A binder for this site has to satisfy two kinds of chemistry at once. The target's surface here is built from strands and the loops beside them. Valine and isoleucine side chains offer greasy patches, while lysines, aspartates and glutamates sit close by and penalize a misplaced charge. Backbone groups along the strands can also take part in hydrogen bonds, but only with a partner of the right size and polarity. The binder therefore needs apolar surface in some places, small polar groups in others, and care with charge throughout.

The target is a bacterial zinc finger protein, and the sequence used may be only one domain of it.

Target sequence: MGSESMLKEMVCITCPIGCHLTIRQDGEEIEVSGNTCPRGKQYAIAEMTHPTRMLTTTVVIKNAIYHQIPVISSAPIPFDKIEETMKLLKEVVVTAPVHEKDIIVKDIFGLGIDMIASRSMKRVD

The binder is a nanobody, a single antibody domain that usually binds through three loops, called here the first, second and third.

Starting nanobody sequence: QVQLQESGGGLVQPGGSLRLSCAASGRTDSIHLAGWFRQAPGKGREFVASIYKYSDSTDYTDSVKGRFTISRDNAKNTMYLQMNNLKPEDTATYYCARATSGRDSTSEEGYDHWGQGTQVTVSS

Residues are numbered sequentially along each chain, not by an antibody scheme. Everything reported here, structures and outcomes alike, was computed; no binding experiment has tested any of it. The starting design had no reliably modelled position on the target, so its residues could not be assigned contacts.

The first mutant carried aspartate in place of Ser55, in the binder's second loop. No dependable contact was known for the serine. In complex with the target, this replacement was predicted to be an affinity-reducing change, and the starting design remained the best design so far. Asp55 had no dependable contact either, so the contacts do not explain the loss. What the edit certainly did was add a negative charge to a small, neutral position.

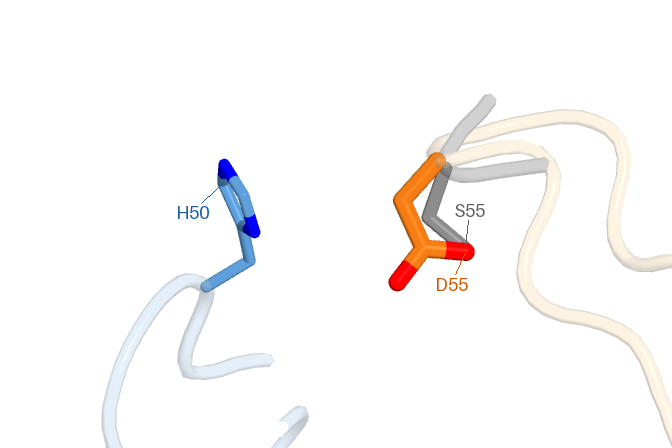
Aspartate in place of the binder's Ser55, with the old side chain in gray, the new one in orange and the target's His50 in blue. Each close-up shows one of several predicted models, with close polar atoms joined by dashes; the text follows the consensus of the predictions, so the two can differ.

The next mutant had asparagine in place of Gly102, in the third loop. The glycine, which has no side chain, had no assigned contact. Engagement of the target by this mutant was predicted to wane, and the starting design was kept. The asparagine's position was also unresolved, leaving no contact-based reason for the result.

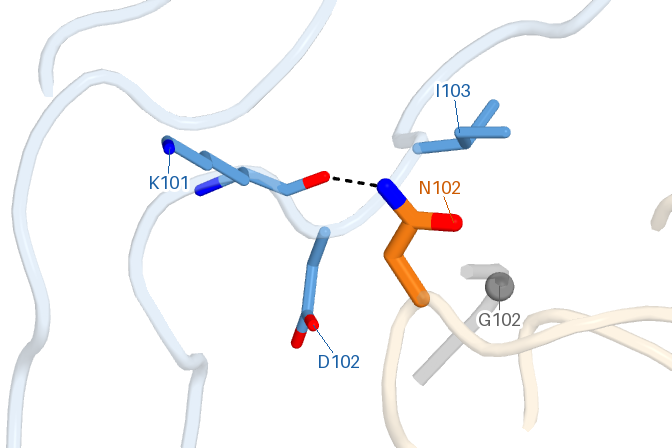
Asparagine in place of the binder's Gly102, shown with the target's Lys101, Asp102 and Ile103.

One position earlier in the same loop, aspartate was tried in place of Ser101. Again, the serine had no contact that could be trusted. With this replacement the binder was expected to bind the target more weakly, so the starting design still stood. No reliable contact appeared for Asp101, and the cause was left open.

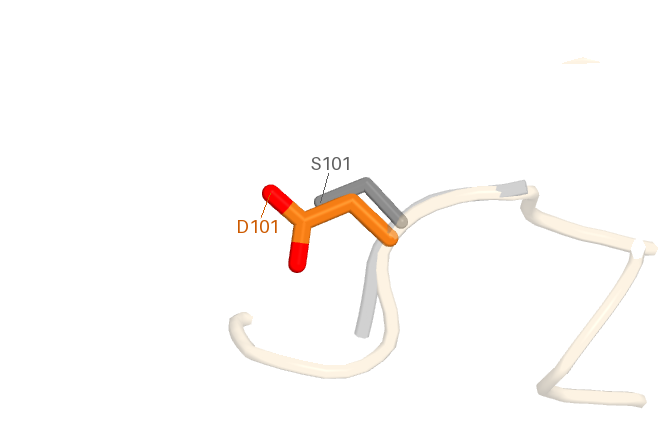
Aspartate in place of the binder's Ser101, with no target residue close enough to be drawn.

Attention then returned to the second loop, with phenylalanine in place of Ser57. This exchanged a small polar side chain, without a known partner, for a large aromatic one. The mutant was predicted to be an affinity-reducing change for the complex, and it was not carried forward. Phe57 could not be placed with confidence, so whether its bulk or its lack of polarity mattered could not be read from the model.

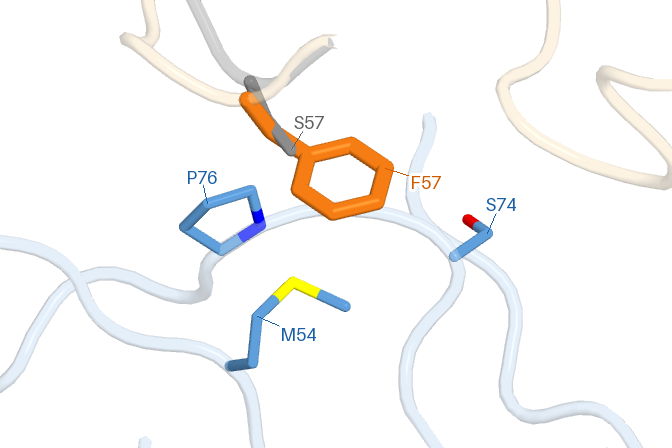
Phenylalanine in place of the binder's Ser57, shown with the target's Met54, Ser74 and Pro76.

A double mutant followed, with tryptophan in place of Tyr54 in the second loop and glycine in place of Ser101 in the third. Neither original residue had a dependable contact. Engagement of the target by the pair was predicted to wane, and the starting design remained the reference. Neither new residue gained a trustworthy contact, and the two effects could not be separated.

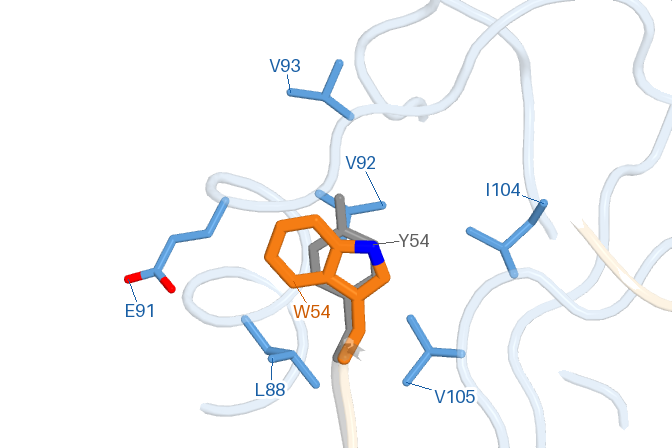
Tryptophan in place of the binder's Tyr54, from the mutant that also had glycine in place of Ser101, shown with the target's Leu88, Glu91, Val92, Val93, Ile104 and Val105.

Tryptophan in place of Tyr54 was then tried with a different partner, asparagine in place of His32 in the first loop. The starting histidine and tyrosine still had no assigned contacts. With both replacements, the binder was predicted to bind the target more strongly, and the double mutant became the best design so far. It also had a confident modelled position. Asn32 used its side chain to hydrogen-bond to the backbone of the target's Ile103 and Ile104, while Trp54 lay against Glu91, Val92, Val93 and Val105. A broad aromatic surface plausibly suits those valines, and a small amide suits exposed backbone, but this mutant alone could not divide the credit.

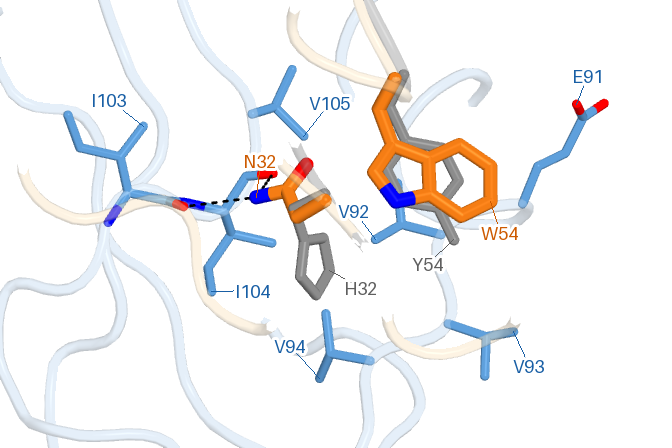
Tryptophan in place of the binder's Tyr54 and asparagine in place of His32, shown with the target's Glu91, Val92, Val93, Val94, Ile103, Ile104 and Val105.

With contacts now visible, the next double mutant put leucine in place of Ser55 and aspartate in place of Gly102. Ser55 had been hydrogen-bonding through its side chain to the backbone of the target's Lys106, and Gly102 had made only slight contact with Ile103. In complex with the target, this pair was predicted to be a strongly affinity-reducing change, and the best design so far was unchanged. The confident placement disappeared, and the contacts of both residues went with it. Leucine's side chain cannot replace the serine's hydrogen bond, which probably contributed, but the aspartate came with it and its share is unknown.

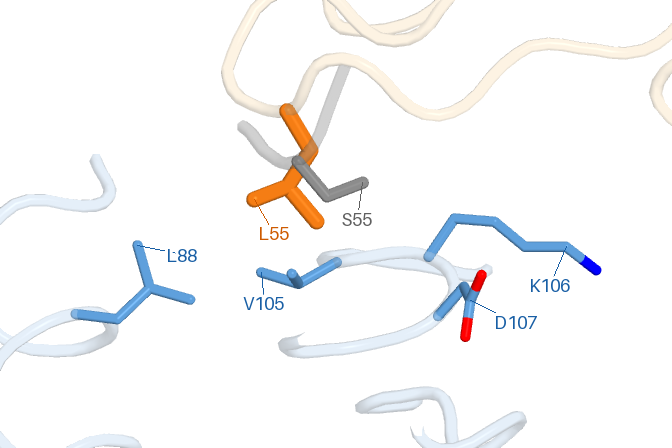
Leucine in place of the binder's Ser55, from the mutant that also had aspartate in place of Gly102, shown with the target's Leu88, Val105, Lys106 and Asp107.

The following mutant had tryptophan in place of Tyr52, another second-loop residue. The tyrosine had rested against the target's Ile103 and Lys106. Engagement of the target was predicted to intensify greatly, and this mutant became the best design so far. Trp52 touched the same two residues, so the gain did not come from a new partner. The likeliest reason is tryptophan's larger aromatic surface, which can cover more of the isoleucine and of the lysine's carbon chain.

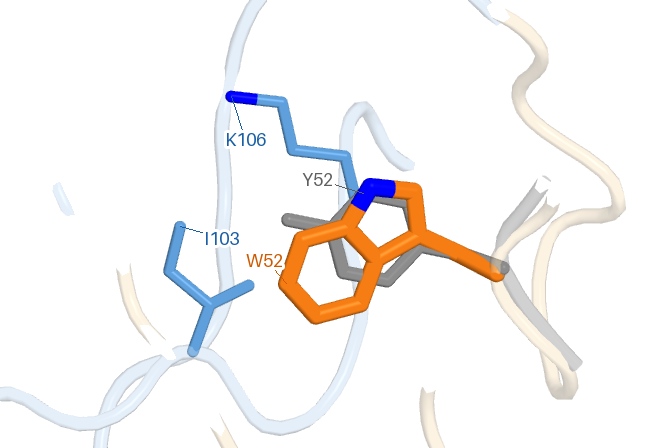
Tryptophan in place of the binder's Tyr52, shown with the target's Ile103 and Lys106.

Aspartate in place of Ser101 was then tried again, this time in a binder whose position was resolved. Ser101 had been hydrogen-bonding to the target's Asp102 and lying against it. With the replacement, the binder was predicted to bind the target more weakly, and the best design so far was retained. The new side chain put one negative charge near another, Asp101 beside the target's Asp102. Repulsion between them is a reasonable explanation.

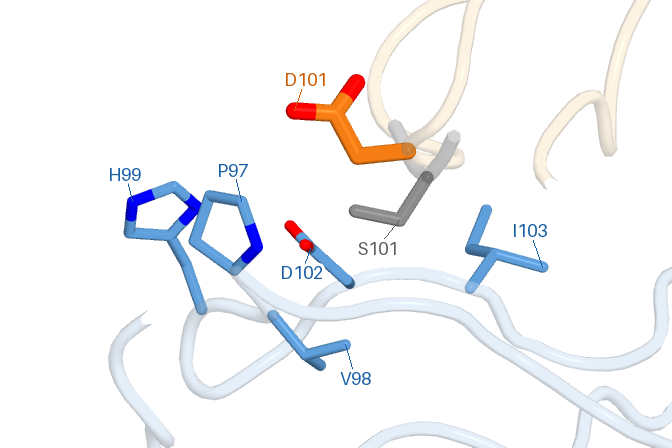
Aspartate in place of the binder's Ser101, shown with the target's Pro97, Val98, His99, Asp102 and Ile103.

Next came arginine in place of Thr100, the neighboring third-loop residue. The threonine had made only marginal contact with the target's Thr95. This mutant was predicted to be an affinity-neutral change for the complex, and it was not adopted. Arg100 reached a different neighbor, lying against Pro97. Since the threonine had contributed little contact in this design, there was probably little to lose.

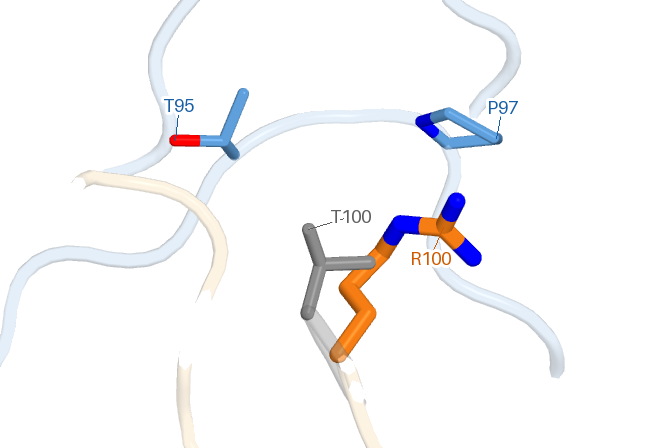
Arginine in place of the binder's Thr100, shown with the target's Thr95 and Pro97.

Glycine in place of Trp52 tested the aromatic position directly. The tryptophan had been covering the target's Ile103 and Lys106. Engagement of the target was predicted to wane severely, and Trp52 was kept. The glycine mutant had no dependable placement on the target. Removing the whole aromatic side chain probably took away surface that the complex relied on, in keeping with the earlier gain from tyrosine to tryptophan.

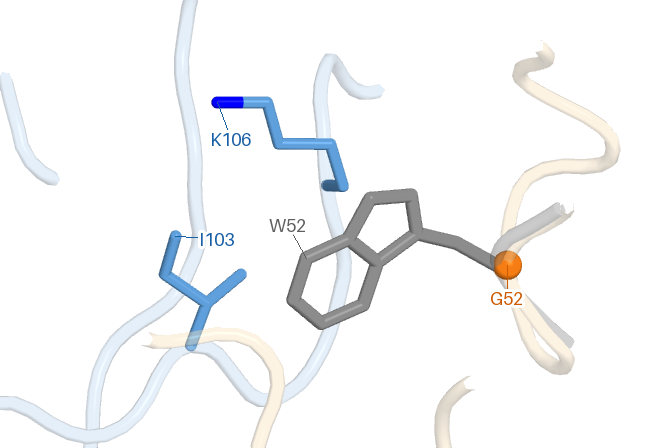
Glycine in place of the binder's Trp52, shown with the target's Ile103 and Lys106.

A further mutant had glycine in place of Ser101, this time as a single replacement. The serine had both hydrogen-bonded to the target's Asp102 and rested against it. The binder was predicted to bind the target about as strongly as before, and the serine stayed in the best design so far. Gly101 kept only a faint contact with Asp102. The serine's hydrogen bond therefore seems to have added little, whereas a negative charge at the same position had been costly.

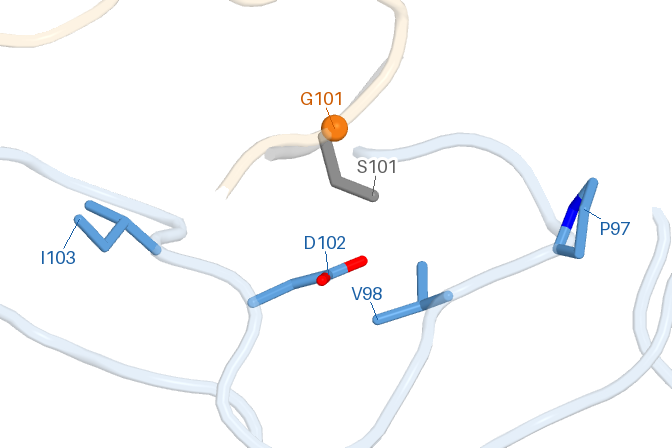
Glycine in place of the binder's Ser101, shown with the target's Pro97, Val98, Asp102 and Ile103.

Two first-loop residues then changed together, with tyrosine in place of Arg27 and alanine in place of Ser30. Arg27 had sat near the like-charged Arg123 of the target while forming a salt bridge with the target's Asp125. Ser30 had hydrogen-bonded through its side chain to the backbone of Val93 and through its own backbone to Thr95. For the complex, the pair was predicted to be an affinity-neutral change, and the best design so far did not move. Tyr27 found no lasting contact. Ala30 rested against Val94 and kept the backbone hydrogen bond to Thr95, which may have helped it stand in for serine. Because the two edits came together, opposing effects could have been hidden.

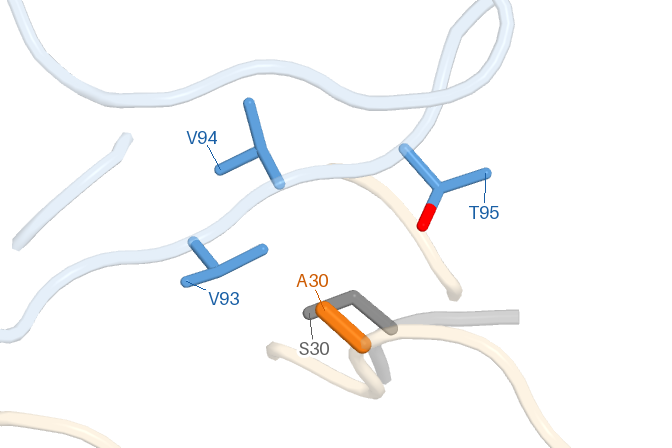
Alanine in place of the binder's Ser30, from the mutant that also had tyrosine in place of Arg27, shown with the target's Val93, Val94 and Thr95.

Asparagine in place of Trp54 came next. The tryptophan had been lying against the target's Glu91, Val92, Val93 and Val105. Engagement of the target by this mutant was predicted to wane severely, and Trp54 was retained. Asn54 still touched Val92 and Val105 and gained a side-chain hydrogen bond to the backbone of Ile104, but the binder's Asn32 lost its own hydrogen bond there. The small amide probably could not make up for the lost aromatic surface.

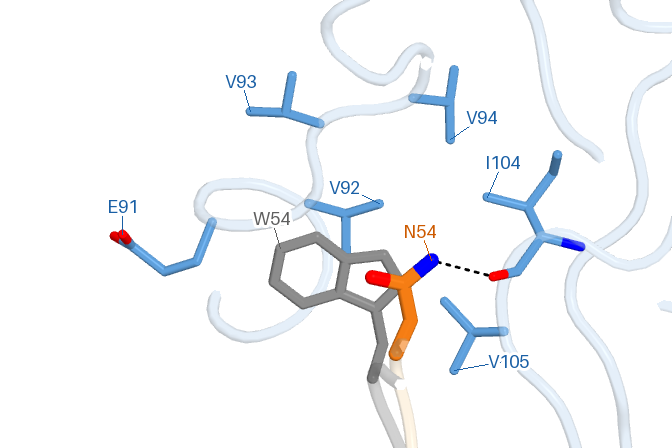
Asparagine in place of the binder's Trp54, shown with the target's Glu91, Val92, Val93, Val94, Ile104 and Val105.

Gly102 was revisited with leucine in its place. The glycine had shared a hydrogen bond, backbone to backbone, with the target's Ile103. With this replacement, the binder was predicted to bind the target more strongly, and the leucine mutant became the best design so far. Leu102 kept the same backbone hydrogen bond. Elsewhere, Ser30 now rested against Val93 and hydrogen-bonded to Thr95, Asn32 exchanged the backbone of Ile103 and Ile104 for that of Val93, and Arg27 moved out of range of Arg123. No new contact was seen for the leucine side chain itself, so the gain may reflect these shifts rather than a direct grip.

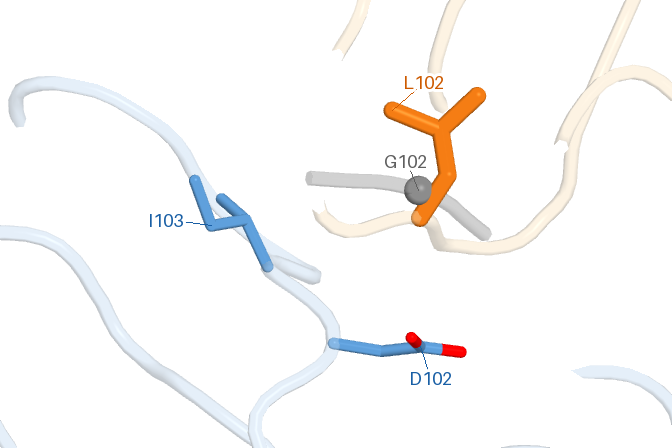
Leucine in place of the binder's Gly102, shown with the target's Asp102 and Ile103.

In that improved design, alanine was tried in place of Ser57. The serine had been resting against the target's Lys106. In complex with the target, this was predicted to be a strongly affinity-reducing change, and Ser57 stayed. Ala57 still touched Lys106, so the local contact does not explain the size of the loss. The first loop did change: Ser30 gave up Val93, Val94 and its hydrogen bond to Thr95, though it now rested against Thr95, while Asn32 regained the backbone of Ile104 and Arg27 returned to the neighborhood of Arg123. The lost hydroxyl may matter, but the model does not show how.

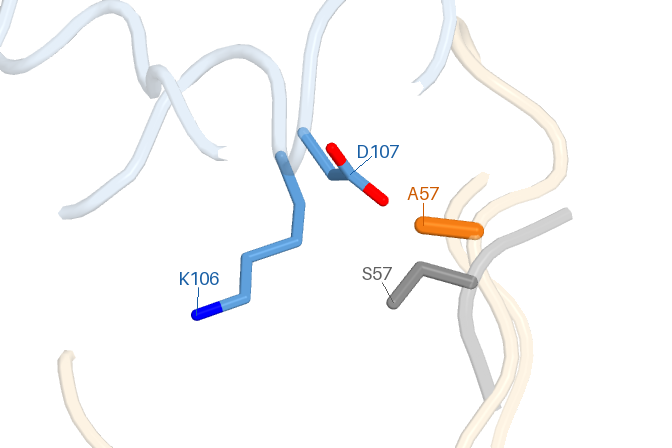
Alanine in place of the binder's Ser57, shown with the target's Lys106 and Asp107.

Another mutant had aspartate in place of Thr100. In the best design so far, the threonine was resting against the target's Val94 and hydrogen-bonding through its side chain to the backbone of Thr95. Engagement of the target was predicted to wane severely, and the threonine was kept. Asp100 made no lasting contact. Ser30 again lost Val93, Val94 and its hydrogen bond to Thr95, although Asn32 regained the backbone of Ile104 and Trp54 touched Val93; Arg27 was once more near Arg123. A charged acid is probably a poor match for the apolar surface of Val94.

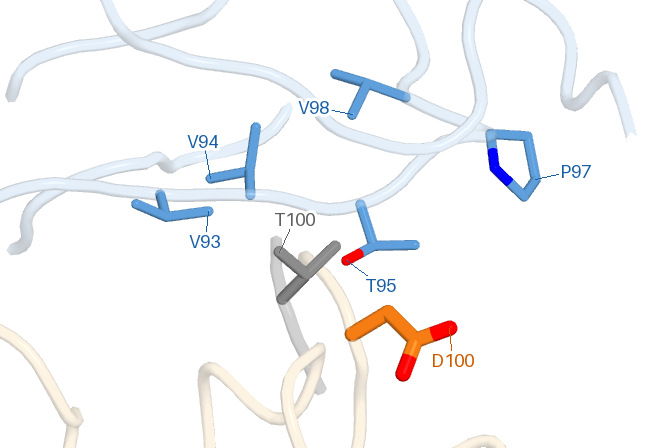
Aspartate in place of the binder's Thr100, shown with the target's Val93, Val94, Thr95, Pro97 and Val98.

The overall best was therefore the leucine-102 mutant, which also carried Asn32, Trp52 and Trp54. It was predicted to bind far better than the starting design, with a confident modelled interface.

Best nanobody sequence: QVQLQESGGGLVQPGGSLRLSCAASGRTDSINLAGWFRQAPGKGREFVASIWKWSDSTDYTDSVKGRFTISRDNAKNTMYLQMNNLKPEDTATYYCARATSLRDSTSEEGYDHWGQGTQVTVSS

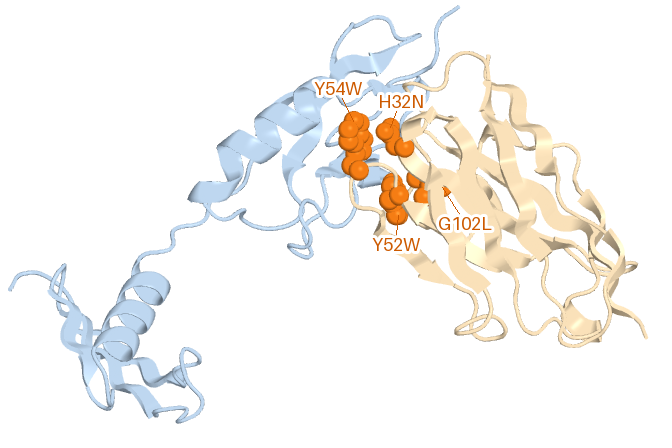
The whole complex, with the target in pale blue, the binder in pale orange and the side chains that differ from the starting design as orange spheres.

What the predictions favor for this target is a second loop with two broad aromatic side chains. At position 52, tryptophan was favored over tyrosine, and glycine was very poor; in the best design it covers the target's Ile103, Ile104 and Lys106. At position 54, tryptophan lies against Leu88, Glu91, Val92 and Val105, and asparagine was a poor substitute. Tryptophan 54 helped only alongside Asn32, however, and not when first paired with Gly101. Asn32 suits the strand backbone, now at Val93, but was never tested alone.

Between and beside these aromatics, small polar residues are favored. Ser55 hydrogen-bonds to the backbone of Lys106; aspartate was worse there, and leucine failed in a pair. Ser57 should stay, since both alanine and phenylalanine lost ground, for reasons the contacts leave unclear.

In the third loop, threonine is the safest choice at 100: arginine was tolerated in an earlier design, but aspartate was costly. Position 101 should be small and uncharged, because aspartate faces the target's Asp102. Leucine is favored at 102, where asparagine had lost ground before the binder was confidently placed and aspartate had failed in a pair. The first loop's positions 27 and 30 looked tolerant when changed together, but that was before Leu102 brought Ser30 into fuller contact. Above all, the predictions advise against adding acidic side chains to the second and third loops and against trimming the two tryptophans.